Scientist: What surface does the binder cover on Bud emergence protein 1, from Saccharomycetales? Here are the sequences.

Target: GPLGSLYAIVLYDFKAEKADELTTYVGENLFICAHHNCEWFIAKPIGRLGGPGLVPVGFVSIIDIATGYATGNDVIEDIKSVNLPTVQEWKSNIARYKASNISLGSVE

Starting binder: SKFLRELKNLLKSPKNLNKHVLRKMRRIVIRLYEEVKSSPDSSSELSQELLEKLKELIELLKKMINGGSTPEQIEEMKKLYYRINRIFLDL

The predicted pose of the binder on its target:
């Protein structure tokens, strides 16, 4: 979205155990929309249907789009560098867009 | 909680996971287990799920202290941390 986002590759398989989690597999590419306390990302898979859903920040590597390589940064630095919204901020923006009659796709 | 923050800090450098660090982690998790078990809502479904995961982490740390740490055990320790963290989001 327009509020900043990240691109990541999955490092470890993650099996969802709660309804709001996203099952992901090693090597998958993810679009990162938001974070919760720098512990969980809201993510959507790229190249398949699914999400958005929660994925542990420690189970992905943030990718620098310009180089195609891992940033190598602490995750807090990457979150700050793009002003990745919190889950609450992300949800508030969706609600504001819906109130203005602008569709945001499937995240609602 | 301050307990989860301490645990995350210790997890940041898994290459430095010596027995001293593992024992410190186990003490923190045991303290958290006791605090949850003694709370008024300890019988709730969320609290029982939390106690189960804390117990699993305590036992894993005991194995790692006694027998050394494998990459598989370190990955499982991280999975348990995130499971515990996830339950706290719902409390």
């Amino acid at each position: 979205g327009p509020l900043g986002s990240l691109y990541a590759i999955v490092l470890y398989d993650f099996k969802a155990e709660k309804a709001d989690e996203l099952t992901t597999y090693v090597g998958e590419n993810l679009f990162i929309c938001a974070h919760h306390n720098c512990e969980w990302f809201i993510a959507k898979p790229i190249g398949r249907l699914g999400g958005p859903g929660l994925v542990p920040v420690g189970f992905v590597s943030i990718i620098d789009i310009a180089t195609g390589y891992a940033t190598g940064n602490d995750v807090i630095e990457d979150i700050k560098s793009v002003n990745l919204p919190t889950v609450q901020e992300w949800k508030s923006n969706i609600a504001r867009y819906k109130a203005s009659n602008i569709s945001l796709g499937s995240v609602e | 909680s301050k307990f989860l923050r301490e645990l995350k800090n210790l997890l940041k450098s898994p290459k430095n996971l010596n027995k001293h660090v593992l024992r410190k982690m186990r003490r923190i998790v045991i303290r958290l287990y006791e605090e949850v078990k003694s709370s008024p809502d300890s019988s709730s479904e969320l609290s029982q799920e939390l106690l189960e995961k804390l117990k699993e982490l305590i036992e894993l740390l005991k194995k790692m202290i006694n027998g050394g740490s494998t990459p598989e055990q370190i990955e499982e320790m991280k999975k348990l941390y995130y499971r515990i963290n996830r339950i706290f989001l719902d409390l």

Colleague: It covers an aromatic patch formed by target Y12, F14, W40 and F59, bordered by the acidic E17, D20, E21 and E39. The binder's fourth helix supplies most of the contacts. The structures and every effect on binding come from a predictive model, so they are presumably sensible estimates, but none is a measurement.

Scientist: Binder K8, in the first helix, forms a salt bridge with target E39 and a hydrogen bond to the C38 backbone. What does the replacement K8R do?

Colleague: It is predicted to be neutral. Arginine loses the backbone bond but keeps the salt bridge, which may be enough.

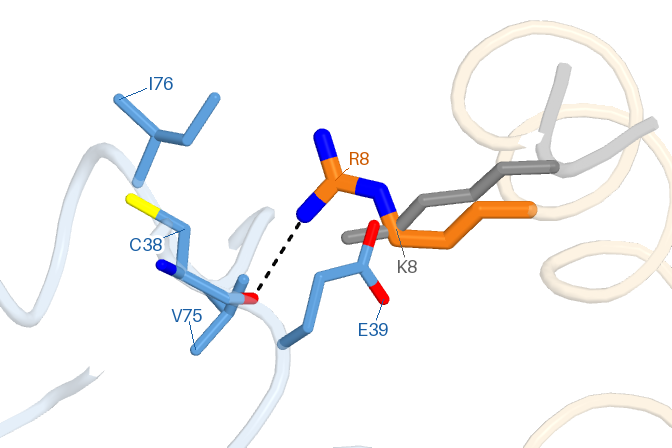
K8R near target C38, E39, V75 and I76, with the old side chain gray, the new one orange and target residues blue. These views use one predicted model apiece and draw its polar contacts as dashes; the text follows the consensus of the predictions, so the two can differ.

Scientist: And S13N, at a binder loop position with no steady target contact?

Colleague: The prediction is neutral. Asparagine makes no lasting contact either, and binder K8 loses its backbone bond at no apparent cost.

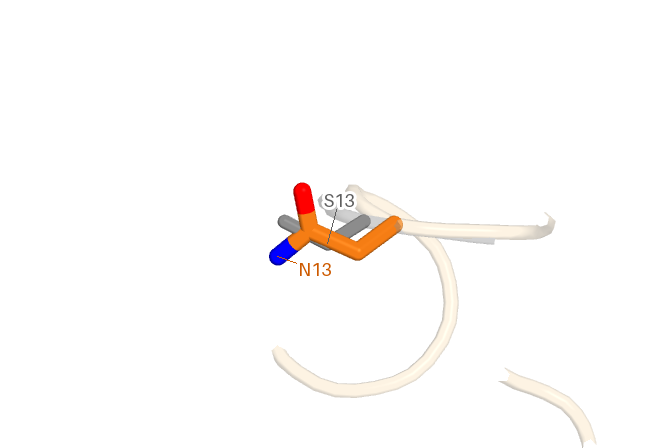
S13N, with no target residue close enough to draw.

Scientist: Binder Q48, in the third helix, also has no stable contact. What about Q48K?

Colleague: This mutant is predicted to be neutral, probably because the added charge finds no partner on the target.

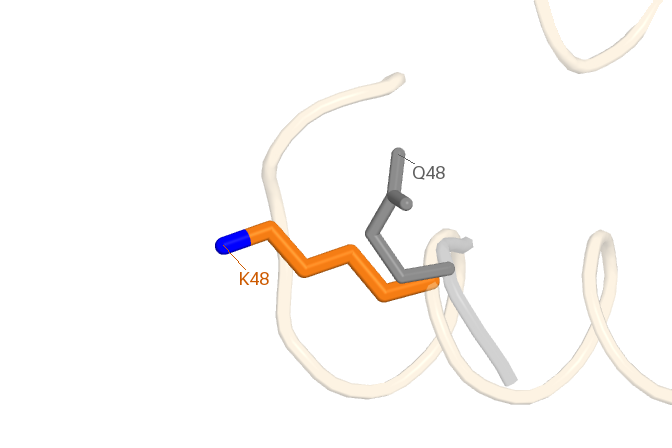
Q48K, with no target residue within drawing range.

Scientist: Suppose K8R comes with Y82M. Binder Y82, in the fourth helix, lies against target W40, P56, G58 and F59 and hydrogen-bonds to the G58 backbone.

Colleague: The pair is predicted to be deleterious. Methionine retains W40 and P56 and gains a backbone bond to W40, but gives up G58 and F59. Since K8R alone is neutral, the likely cause is losing tyrosine's broad ring and hydroxyl.

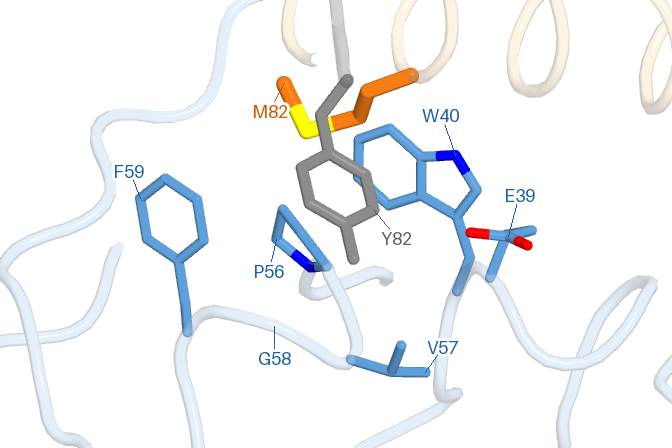
Y82M beside target W40, P56, G58 and F59.

Scientist: Its neighbor R83 rests on target F14 and forms salt bridges with E17 and E21. How does R83K fare?

Colleague: It is predicted to be strongly deleterious. Lysine holds E17 but loses E21 and F14. Charge alone seems insufficient: arginine's flat, branched tip can span carboxylates while lying against a ring.

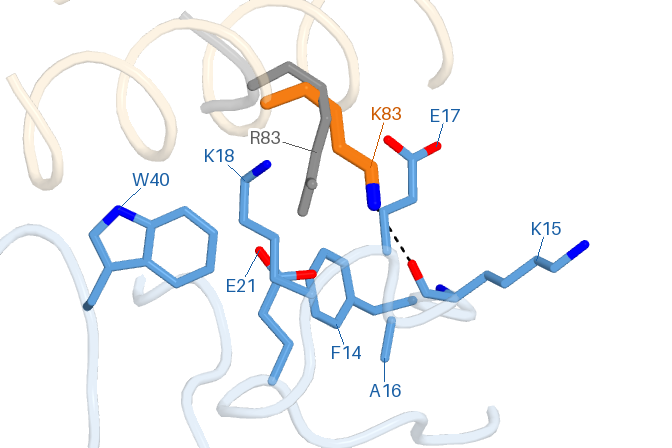
R83K among target F14, E17 and E21.

Scientist: Binder E75, earlier in that helix, touches target Y12. What happens with E75V?

Colleague: The replacement is predicted to be beneficial, and this mutant becomes the parent sequence. Valine touches the same Y12, so the contacts alone don't explain the gain. A small nonpolar group may suit the ring better than a carboxylate, which prefers water.

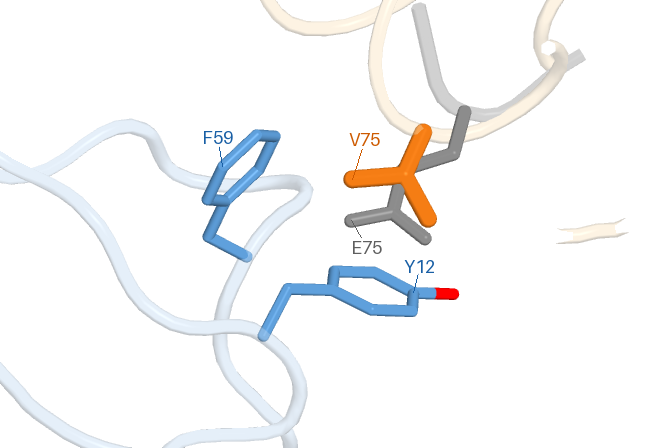
E75V next to target Y12 and F59.

Scientist: What of K8H with V75W, changing the binder's partners for target E39 and Y12?

Colleague: Together they are predicted to be strongly deleterious. Histidine only grazes E39, and binder Y81 stops nestling against it, while tryptophan touches Y12 and F59. A weakened hold on E39 or excess bulk at binder position 75 could be responsible.

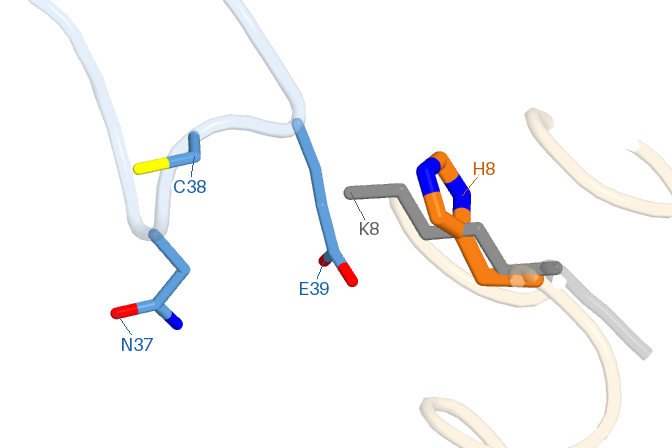
K8H near target N37, C38 and E39.

Scientist: Binder K78, in the fourth helix, just brushes target F59. And K78L?

Colleague: Neutral is the prediction. Leucine does settle against F59, but that contact apparently adds little, so the parent sequence keeps lysine.

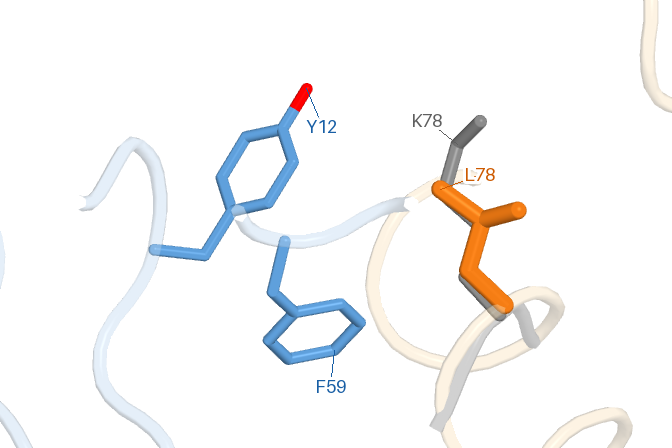
K78L beside target Y12 and F59.

Scientist: K63E reverses a charge in the binder's third helix, where the lysine has no steady target contact. Does it matter?

Colleague: It is predicted to be neutral, presumably because glutamate stays clear of the target too.

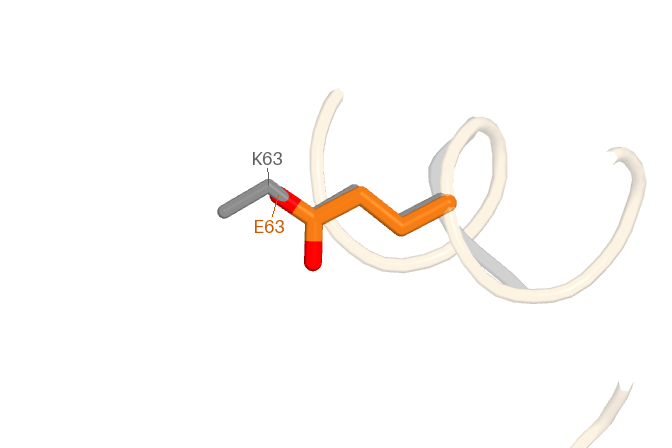
K63E, with no target residue near enough to show.

Scientist: In the fourth helix, binder R86 forms salt bridges with target D20 and E21 and lies against K18, W40 and L54, while binder L89 touches target H36. What about R86L with L89Y?

Colleague: That mutant is predicted to be strongly deleterious. Leucine contacts H36 and W40 but cannot pair with the acids, and tyrosine only skims H36 and N37. The lost salt bridges are a plausible cause, though either replacement could contribute.

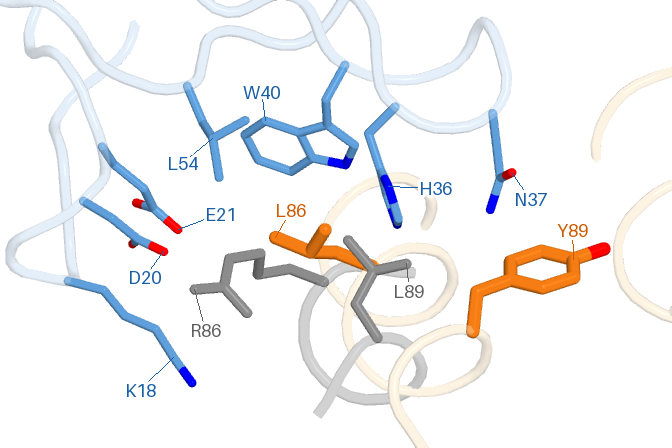
R86L and L89Y with target D20, E21, H36, N37 and W40.

Scientist: And R86M alone, changing that same partner of target D20 and E21?

Colleague: A deleterious effect is predicted. Methionine fits against H36, W40 and L54, but the salt bridges vanish, as does binder N85's hydrogen bond to W40. Nonpolar contact seems unable to substitute for the charge.

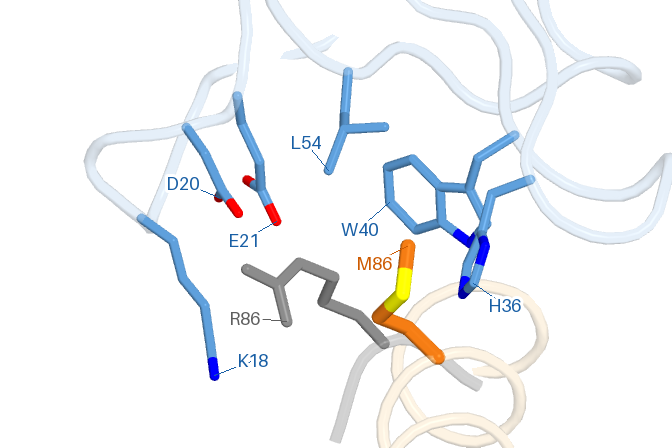
R86M near target D20, E21, H36, W40 and L54.

Scientist: Binder E49, in the third helix, pairs with target K18. What if E49D accompanies L89K, at the contact with target H36?

Colleague: The combination is predicted to be neutral. Aspartate preserves the salt bridge, while lysine scarcely reaches H36 and N37, suggesting that close packing there is dispensable.

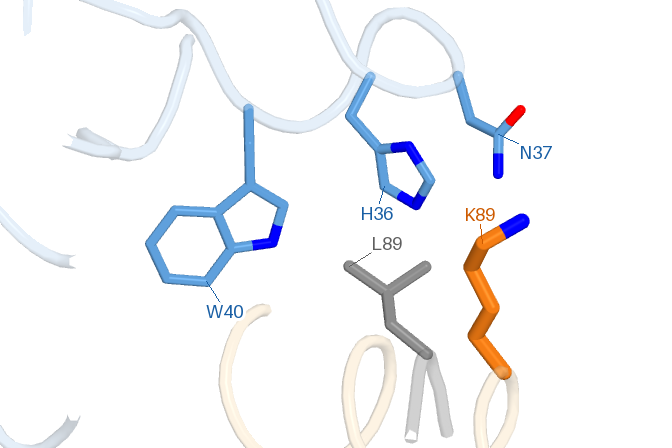
L89K beside target H36, N37 and W40.

Scientist: Consider K8S with K79R. Binder K8 pairs with target E39, and K79, in the fourth helix, now only grazes target E17 and F59.

Colleague: This mutant is predicted to be beneficial, and both replacements enter the parent sequence. Serine hydrogen-bonds to E39, while arginine lies against F59 and bonds to the D13 backbone. Arginine's reach may help, but neither replacement appears alone, so the credit cannot be assigned.

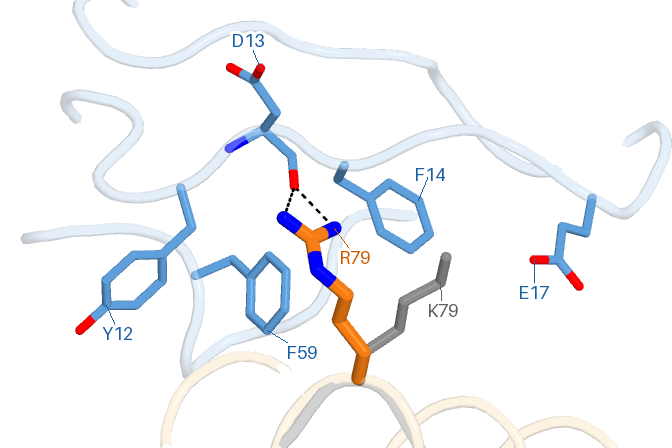
K79R with target Y12, D13, F14, E17 and F59.

Scientist: What if R79K reverses that replacement, alongside Y81I? Binder Y81 rests against target E39 and hydrogen-bonds to it.

Colleague: The two are predicted to be strongly deleterious. Lysine loses the D13 bond and most contact with F59, isoleucine has no stable partner, and binder S8 releases E39. Loosening both sides of the interface may explain the drop.

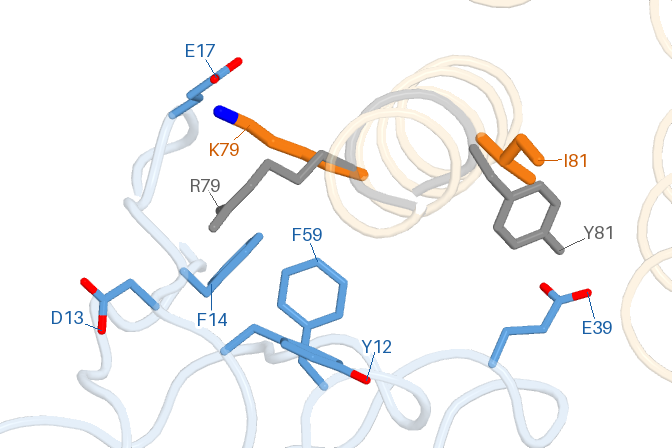
R79K and Y81I near target D13, E17, E39 and F59.

Scientist: How about R5K with R86M? Binder R5, in the first helix, has no steady contact, whereas R86 still bridges target D20 and E21.

Colleague: The predicted effect is strongly deleterious. K5 stays out of contact, methionine touches H36 and W40 without the salt bridges, and binder R79 shifts from D13 and F59 to E17. Given its earlier result, R86M is the likelier cause.

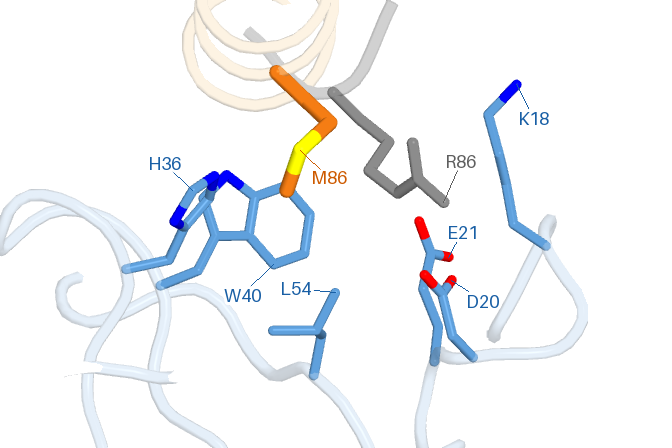
R86M among target K18, D20, E21, H36 and W40.

Scientist: Binder K12, in the first helix, lightly touches the target's V75. What does K12R do?

Colleague: It is predicted to be neutral, although arginine gains a salt bridge with E39 and a bond to the C38 backbone. Such bonds may be worth little when they compete with water.

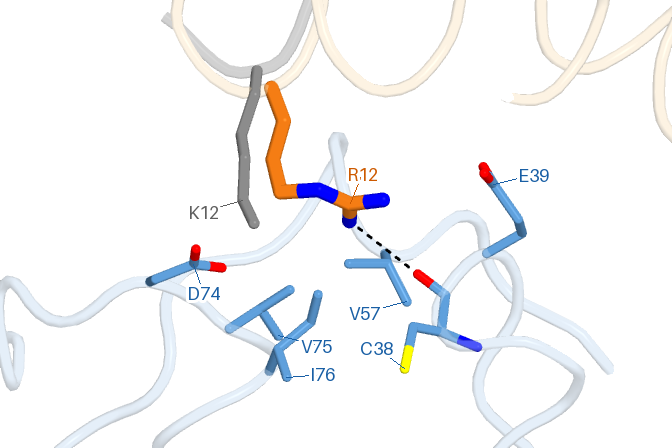
K12R near target C38, E39 and V75.

Scientist: And Y82H with R83E? Binder Y82 covers the patch around target W40 and F59, and R83 pairs with target E17 and E21.

Colleague: This is predicted to be strongly deleterious. The model cannot place the binder reliably, so no new contacts can be described. Glutamate would presumably repel the target's acids, and histidine would cover less of the patch, but their effects are inseparable here.

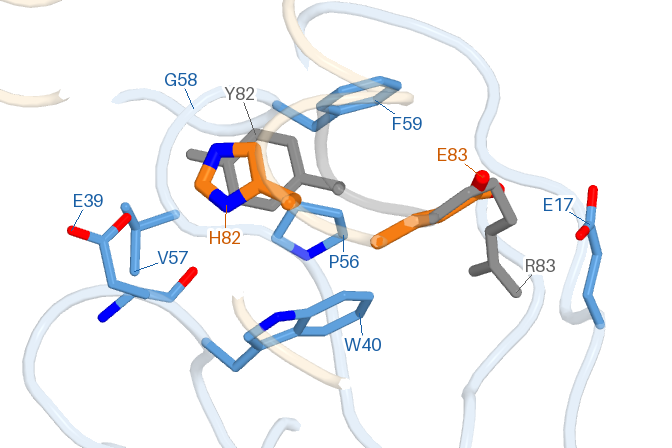
Y82H and R83E with target E17, W40, P56, G58 and F59.

Scientist: Which design comes out best overall?

Colleague: The one carrying K8S, E75V and K79R. It is predicted to be far better than the start, with a confidently modelled interface.

Final binder: SKFLRELSNLLKSPKNLNKHVLRKMRRIVIRLYEEVKSSPDSSSELSQELLEKLKELIELLKKMINGGSTPEQIVEMKRLYYRINRIFLDL

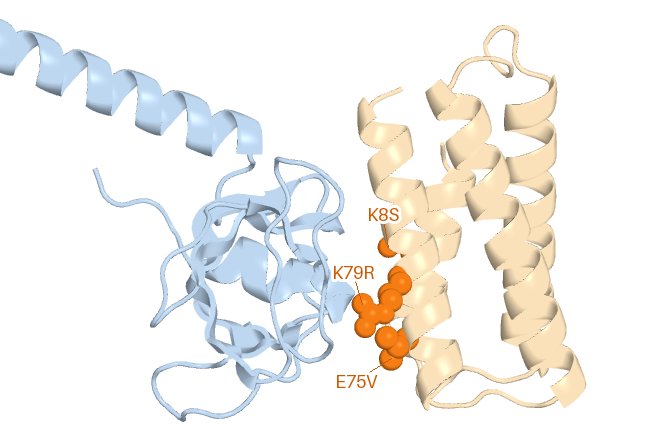
The final complex, with the target pale blue, the binder pale orange and side chains that differ from the start as orange spheres.

Scientist: So what does this target want from a binder?

Colleague: The predictions favor a helix with tyrosine at binder position 82, covering target W40, P56 and F59, and arginines at 83 and 86, pairing with target E17, D20 and E21. They also favor a small nonpolar residue at binder position 75, against target Y12. With less certainty, since the replacements come in pairs, they support binder R79 reaching the target's D13 backbone, and binder S8 and Y81 hydrogen-bonding to target E39.

They argue against giving up the ring at binder position 82, putting even lysine at 83, or making 86 nonpolar. Replacements away from the interface, and extra contacts from binder positions 12 and 78, bring no predicted gain.